Q: The target is a Dabb family protein from a Planctomycetota bacterium: MSLEPFHHIVLFRVREGITLERVRRAREALAALVETLPGVRDFTVTENIAKEHDGYKLALISSFEDKRAYDIFARHPESMAVLEEFMSEVAEDHLVVQGSGS

The starting binder is a nanobody: QVQLVESGGGLVQPGGSLRLSCAASGFISSSTVMGWYRQAPGKQRELVARFYGEGYTRYADSVKGRFTISGDNAKNTVYLQMNSLKPEDTAVYYCNADEMEDVFSKRSIDYWGQGTQVTVSS

Folding the sequences together gives this model.
């Protein structure tokens, strides 16, 4: 039995006045971290260029070997520090999508 | 049930130092984040420092370089070393423990201590 990849997507509404530089710093910190973590298959932070986005201008799009690999990332002290600061300063709101499968 | 006990507050002259301690009793999960907030009279409670783990800390801009948060996970304890104290640091300092399921979860359980007074006066 093969394990299906675990997908984790977060859409963020960005507060008014937030700079792309602040977003870039968070993205770079997370990218450096995930290179040291096991089981990360894909990890991207990108602008949402869709015309109708309801304020969700930024997306974290990631996949992990399995749910355990996701848990290691999500509860890592550096992930918690970077993301909590980002959510308190940058994100007005967020929406999480998670699932397994191809 | 979690109880937080702060200690180490007091009266100090400008330029002085104090070390605050906060110990949690009761069950604390491994995903709990501890930290310090402060509230001066007539002001809103504000973040001072949070401790996510060794080498992973966050500070208010007003205290960076002067305050250092550290923790002892074996004892469920967090410390705040406060150096170069200024009159504007005068406040009640509260220990906080935020029990989180996941960094992306909107559900959390906050625990607060009763506070310890820090007074910086010439």
């Amino acid at each position: 039995m093969s394990l299906e990849p675990f997908h984790h997507i977060v859409l963020f509404r960005v507060r008014e006045g937030i700079t792309l530089e602040r977003v870039r710093r968070a993205r770079e910190a997370l990218a450096a971290l995930v290179e040291t973590l096991p089981g990360v298959r894909d990890f991207t932070v990108t602008e949402n260029i869709a015309k109708e986005h309801d304020g969700y201008k930024l997306a974290l799009i990631s996949s992990f070997e399995d749910k355990r690999a996701y848990d290691i990332f999500a509860r890592h002290p550096e992930s918690m520090a970077v993301l909590e600061e980002f959510m308190s300063e940058v994100a007005e709101d967020h929406l999480v999508v998670q699932g397994s499968g191809s | 049930q979690v109880q937080l006990v702060e200690s180490g507050g007091g009266l100090v002259q400008p330029g002085g130092s104090l070390r605050l301690s906060c110990a949690a009793s009761g069950f604390i999960s491994s995903s709990t984040v501890m930290g310090w907030y402060r509230q001066a009279p007539g002001k809103q409670r504000e973040l001072v420092a949070r401790f996510y783990g060794e080498g992973y800390t966050r500070y208010a801009d007003s205290v960076k370089g002067r305050f250092t948060i550290s923790g002892d996970n074996a004892k469920n304890t967090v410390y705040l070393q406060m150096n170069s104290l200024k009159p504007e640091d005068t406040a009640v300092y509260y220990c906080n423990a935020d029990e989180m399921e996941d960094v992306f979860s909107k559900r959390s359980i906050d625990y607060w201590g009763q506070g310890t007074q820090v007074t910086v006066s010439s």

How does it sit?

A: Structures and binding effects alike are predictions here, with nothing measured. Numbering runs sequentially along each chain, without an antibody scheme. The binder's CDR2 lies against a helical stretch of the target, with Tyr52 over target Pro77, Met80, Ala81 and Glu84, and Arg50 and Arg58 facing acidic side chains. From CDR3, Val103 and Phe104 meet a largely hydrophobic patch, while Lys106 pairs with target Asp93. This design is the first incumbent, the one each change must beat.

Q: What does G53F/V103I do? In CDR2, Gly53 only grazes target Pro77, while Val103 rests on target Met80 and Leu83.

A: The pair is predicted to weaken binding, and no reliable pose emerges. Both changes add bulk and might crowd the helix, but their effects cannot be separated.

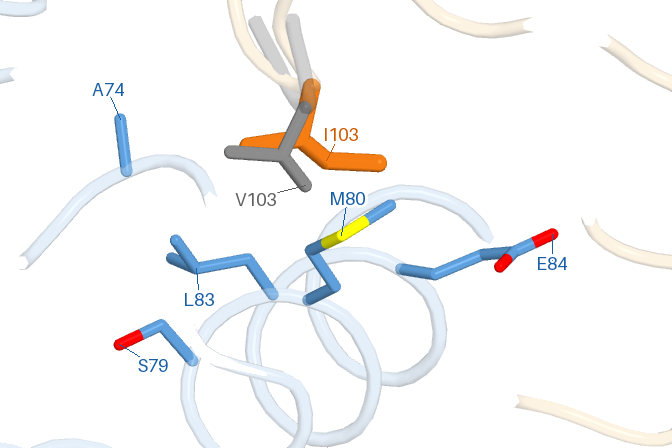
V103I beside target Ala74, Ser79, Met80, Leu83 and Glu84, with the old side chain gray, the new one orange and target residues blue. In every panel, a dashed line is a polar contact in that particular model; the discussion ignores those that don't recur across predictions.

Q: And Y52F? Besides covering its helical patch, Tyr52 hydrogen-bonds to target Glu84.

A: This design is expected to be a weaker binder, and its placement is uncertain. Phenylalanine keeps the ring but lacks the hydroxyl, so that hydrogen bond may matter in this setting.

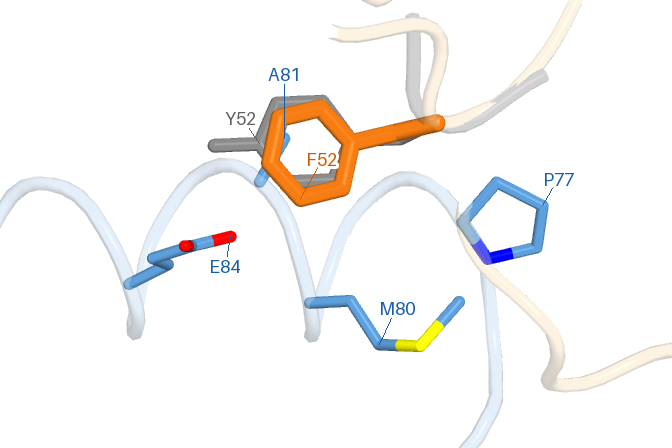
Y52F with target Pro77, Met80, Ala81 and Glu84.

Q: Binder Arg50 lies against target Glu84 and forms a salt bridge with it. What about R50N?

A: The change is predicted to weaken binding, leaving no dependable pose. Asparagine is short and neutral, so it probably cannot replace arginine's reach or charge.

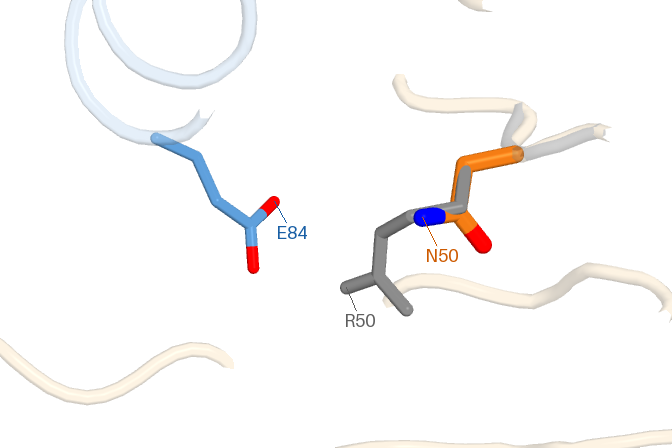
R50N overlaid on the earlier pose, near target Glu84.

Q: How does R58Y fare? Arg58 touches target Glu85, hydrogen-bonds to Ser88 and forms a salt bridge with Glu89.

A: A weaker binder is expected, with no clear docking position. Tyrosine can donate a hydrogen bond, but it brings no positive charge to this acidic surface, which may explain the loss.

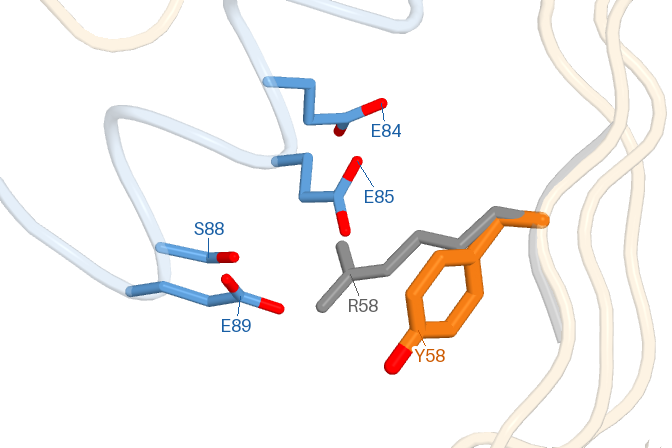
R58Y overlaid on the earlier pose, with target Glu84, Glu85, Ser88 and Glu89.

Q: In CDR1, Ser31 just brushes target Met80. What comes of S31T?

A: It is predicted to strengthen binding, so this design becomes the incumbent. Thr31 rests against target Arg75, and binder Asp102 gains contact with target Ala74. The added methyl group plausibly gives a closer fit at this edge.

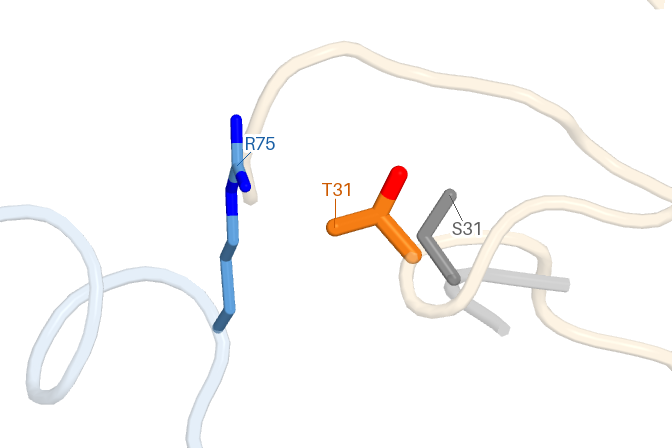
S31T next to target Arg75.

Q: What about Y52N, replacing the ring that spans target Pro77, Met80 and Ala81 and bonds to Glu84?

A: That design is expected to be a much weaker binder than the incumbent, and it has no trustworthy pose. Asparagine can form hydrogen bonds, but it is probably too small and polar to cover the patch.

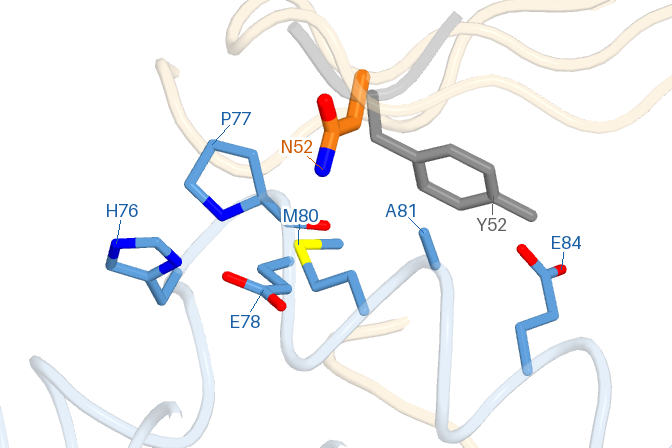
Y52N overlaid on the earlier pose, with target His76, Pro77, Glu78, Met80, Ala81 and Glu84.

Q: Take Y56L/D102G. In CDR2, Tyr56 lies on target Pro77 and Glu78, hydrogen-bonding to the latter. In CDR3, Asp102 touches target Tyr70 and Ala74 and hydrogen-bonds to Tyr70.

A: Together they are predicted to weaken binding sharply, and the pose becomes unreliable. Both side-chain hydrogen bonds are forfeited, and glycine may loosen the loop. Either change could be responsible.

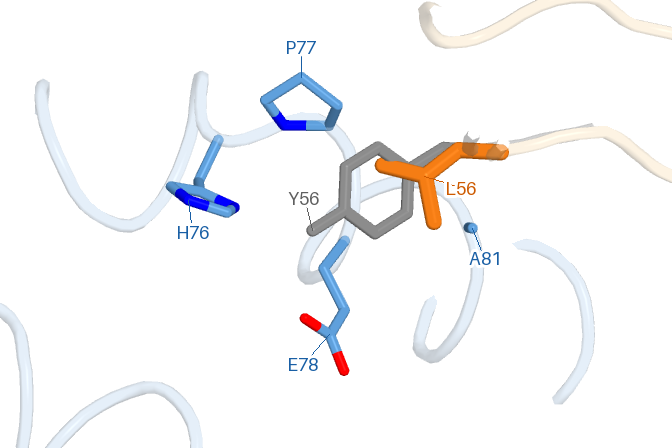
Y56L with target His76, Pro77, Glu78 and Ala81.

Q: Glu101 in CDR3 makes a backbone hydrogen bond to target Arg75. How does E101L compare?

A: It is expected to be a weaker binder. Leu101 makes no lasting target contact. Binder Asp102 also loses target Ala74, Phe104 loses target Leu60, and Lys106 loses its hydrogen bond to the backbone of target His94. These scattered losses suggest that the loop shifts.

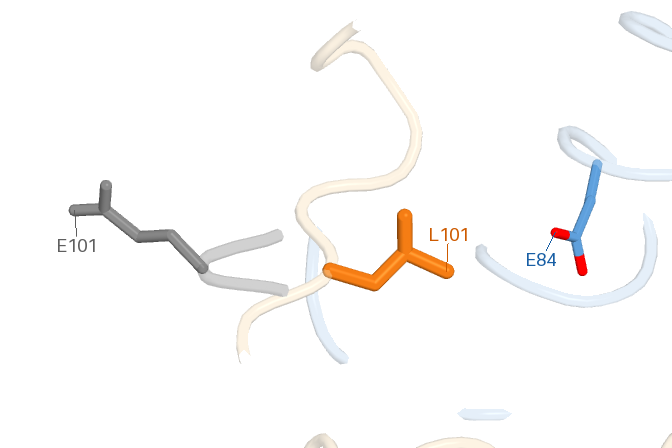
E101L near target Glu84, with the old binder overlaid on the new pose.

Q: Asp98 in CDR3 sits close to target Glu84, negative against negative. What does D98E do?

A: The change is predicted to strengthen binding and joins S31T in the incumbent. Glu98 is still near Glu84, so the like-charge pairing remains. Binder Arg58 regains contact with target Glu85 and the salt bridge to Glu89, while Arg50 keeps its salt bridge to Glu84 but loses its packing there. The benefit may come indirectly, through this rearrangement.

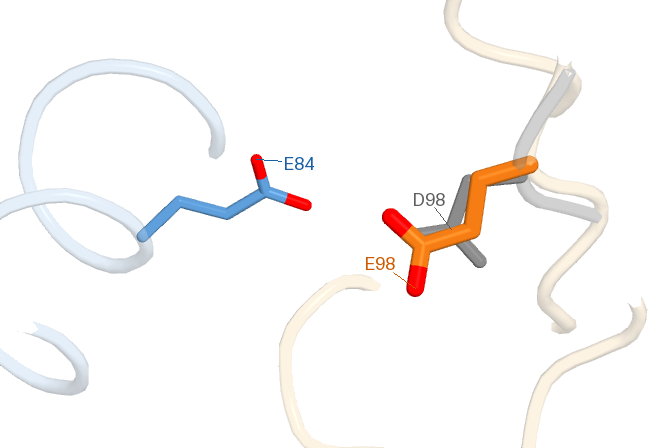
D98E beside target Glu84.

Q: Consider Y52I/R58P/D102K. Tyr52 covers the target's Pro77 to Glu84 patch, Arg58 engages target Glu85, Ser88 and Glu89, and Asp102 contacts target Tyr70 and Ala74, near the like-charged Asp71.

A: A far weaker binder is expected, without a credible pose. Lysine might suit Asp71, but the design also gives up a ring and a salt bridge, and proline may distort the backbone. No single cause stands out.

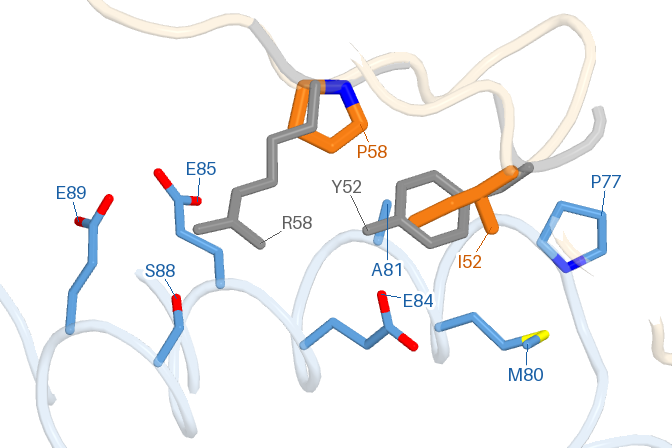
Y52I and R58P overlaid on the earlier pose, with target Pro77, Met80, Ala81, Glu84, Glu85, Ser88 and Glu89.

Q: And Y52I alone, at that same contact with target Pro77, Met80, Ala81 and Glu84?

A: By itself it is predicted to weaken binding greatly, again with no settled pose. Hydrophobicity seems insufficient here: branched isoleucine offers neither the flat ring nor the hydroxyl.

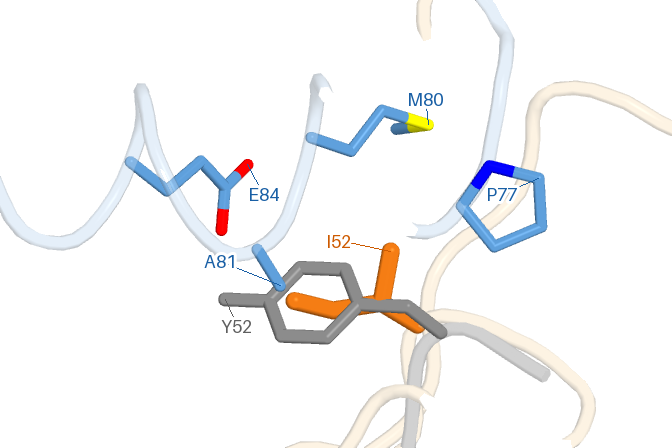
Y52I overlaid on the earlier pose, with target Pro77, Met80, Ala81 and Glu84.

Q: What does R58Y do in the present incumbent, where Arg58 meets target Glu85, Ser88 and Glu89?

A: Here it is expected to give a much weaker binder, with an unresolved pose. The same direction in both backgrounds supports a role for a long, positive side chain.

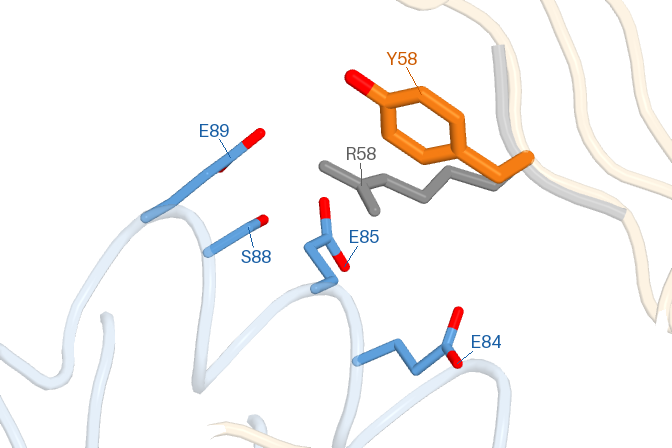
R58Y overlaid on the earlier pose, among target Glu84, Glu85, Ser88 and Glu89.

Q: How about G53R/Y56F/R58F? Gly53 skims target Pro77, Tyr56 lies along target His76, Pro77 and Glu78, and Arg58 has the same partners as before.

A: This combination is predicted to weaken binding severely, and no convincing pose appears. Losing Arg58's charge fits the R58Y results, though added bulk at 53 or the missing hydroxyl at 56 could contribute.

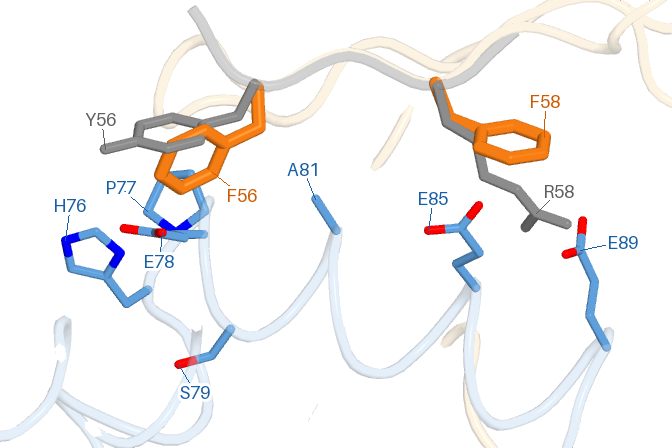
Y56F and R58F overlaid on the earlier pose, with target His76, Pro77, Glu78, Ser79, Ala81, Glu85 and Glu89.

Q: What happens with D102P? Asp102 hydrogen-bonds to target Tyr70, touches Ala74 and sits near Asp71.

A: The design is expected to be a far weaker binder, and its docking is uncertain. Proline removes the like charge near Asp71, but it also removes the hydrogen-bonding side chain and may bend CDR3 unfavorably.

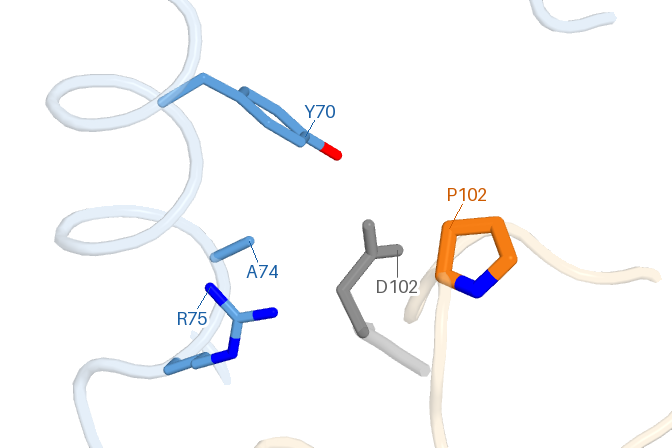
D102P with target Tyr70, Ala74 and Arg75.

Q: Binder Arg50 has a salt bridge to target Glu84, and Tyr52 hydrogen-bonds to it while covering the neighboring helix surface. What about R50Y/Y52F?

A: The prediction is that this weakens binding greatly, with no reliable pose. Removing both polar links to Glu84 is a plausible cause, though their shares are unknown.

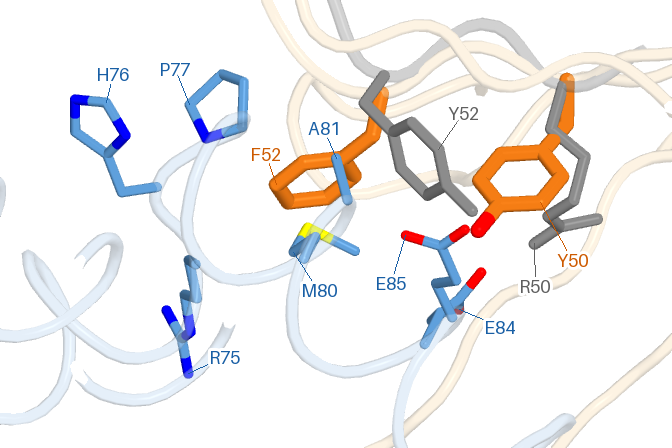
R50Y and Y52F overlaid on the earlier pose, with target Arg75, His76, Pro77, Met80, Ala81, Glu84 and Glu85.

Q: In CDR3, Met100 only lightly touches target Met80 and Glu84, and Asp110 has no regular target contact. How does M100R/D110N fare?

A: It is expected to be a stronger binder, and both changes enter the incumbent. Arg100 forms a salt bridge with target Glu84, Asn110 stays out of contact, and binder Arg58 loses its bridge to target Glu89. The new charge pair is an appealing explanation, but neither change appears alone, and both make the binder less negative.

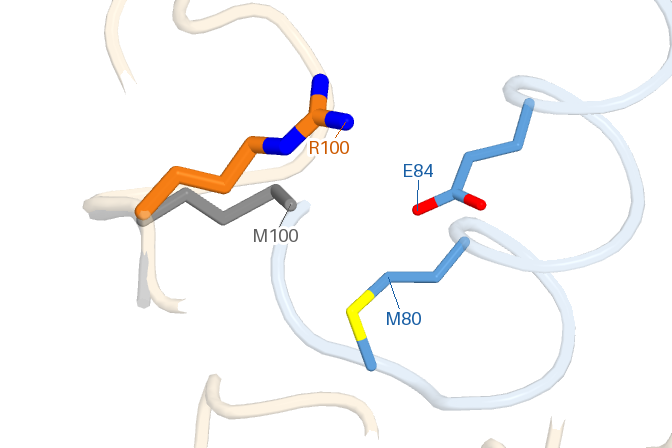
M100R beside target Met80 and Glu84.

Q: And E99Q, at a CDR3 position with no consistent target contact?

A: Binding is predicted to stay about the same, so the incumbent stands. Gln99 also makes no consistent contact, although binder Phe104 picks up target Ala74. This charge seems to matter little.

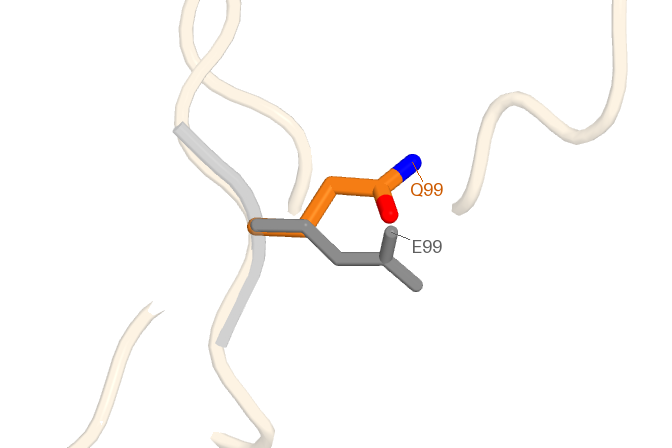
E99Q, with no target residue close enough to draw.

Q: What about Y52F/E54G/R107I? Tyr52 still covers target Pro77, Met80 and Ala81 and bonds to Glu84. Neither Glu54 in CDR2 nor Arg107 in CDR3 holds a target contact.

A: The set is predicted to strengthen binding and becomes the incumbent. Phe52 covers the same residues without the hydrogen bond, while Gly54 and Ile107 remain out of contact. Binder Arg50 regains its packing on target Glu84, and Arg58 now forms a salt bridge there.

Y52F alone was unfavorable earlier, so context appears to matter. With Arg50, Arg58 and Arg100 all engaging Glu84, the hydroxyl may be dispensable. The contacts do not reveal what the other changes contribute, and none of the three can claim the gain.

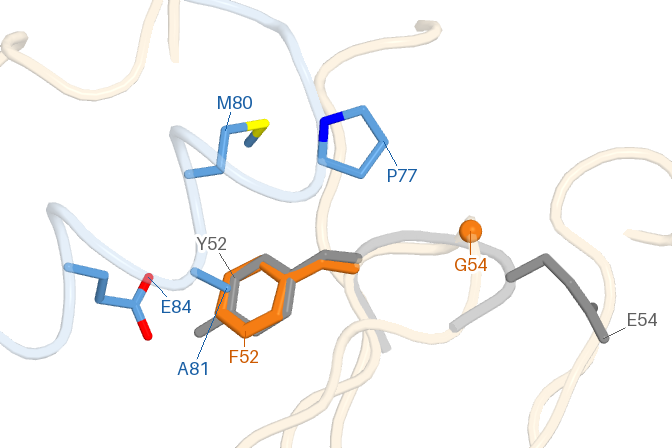
Y52F and E54G with target Pro77, Met80, Ala81 and Glu84.

Q: Which design is best overall?

A: That last one, carrying S31T/Y52F/E54G/D98E/M100R/R107I/D110N. It is expected to be a far stronger binder than the start, and its interface is modelled with confidence.

Its sequence is: QVQLVESGGGLVQPGGSLRLSCAASGFISSTTVMGWYRQAPGKQRELVARFFGGGYTRYADSVKGRFTISGDNAKNTVYLQMNSLKPEDTAVYYCNAEEREDVFSKISINYWGQGTQVTVSS

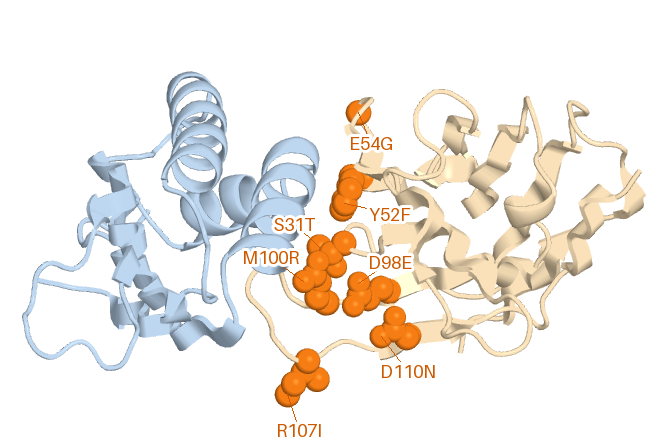
The whole final complex, with the target pale blue, the binder pale orange and side chains that differ from the start as orange spheres.

Q: So what does this target want from a binder?

A: The predictions favor long, positive side chains around target Glu84, supplied by binder Arg50, Arg58 and Arg100. Beside them, position 52 appears to need an aromatic ring over target Pro77, Met80 and Ala81, with phenylalanine favored only in the final combination. Binder Tyr56 adds packing and a hydrogen bond at target Glu78, and Thr31 supplies a small contact with target Arg75.

In CDR3, Val103 covers target Met80 and Leu83, and Phe104 nestles among target His8, Val10, Leu60, Tyr70, Phe73, Ala74, Leu83 and Met87. Polar links flank them: binder Glu101 to target Arg75, Asp102 to target Tyr70, and Lys106 to target Asp93 and His94. Phe104 and Lys106 are never varied, so their importance is inferred from contacts alone. Glutamate is favored over aspartate at binder position 98, despite the nearby like charge.

The predictions argue against neutral replacements at binder positions 50 and 58, nonaromatic residues at 52, leucine at 101 and proline at 102. Extra bulk at 53 or 103 and replacements for Tyr56 also look risky, though that evidence comes only from combined changes.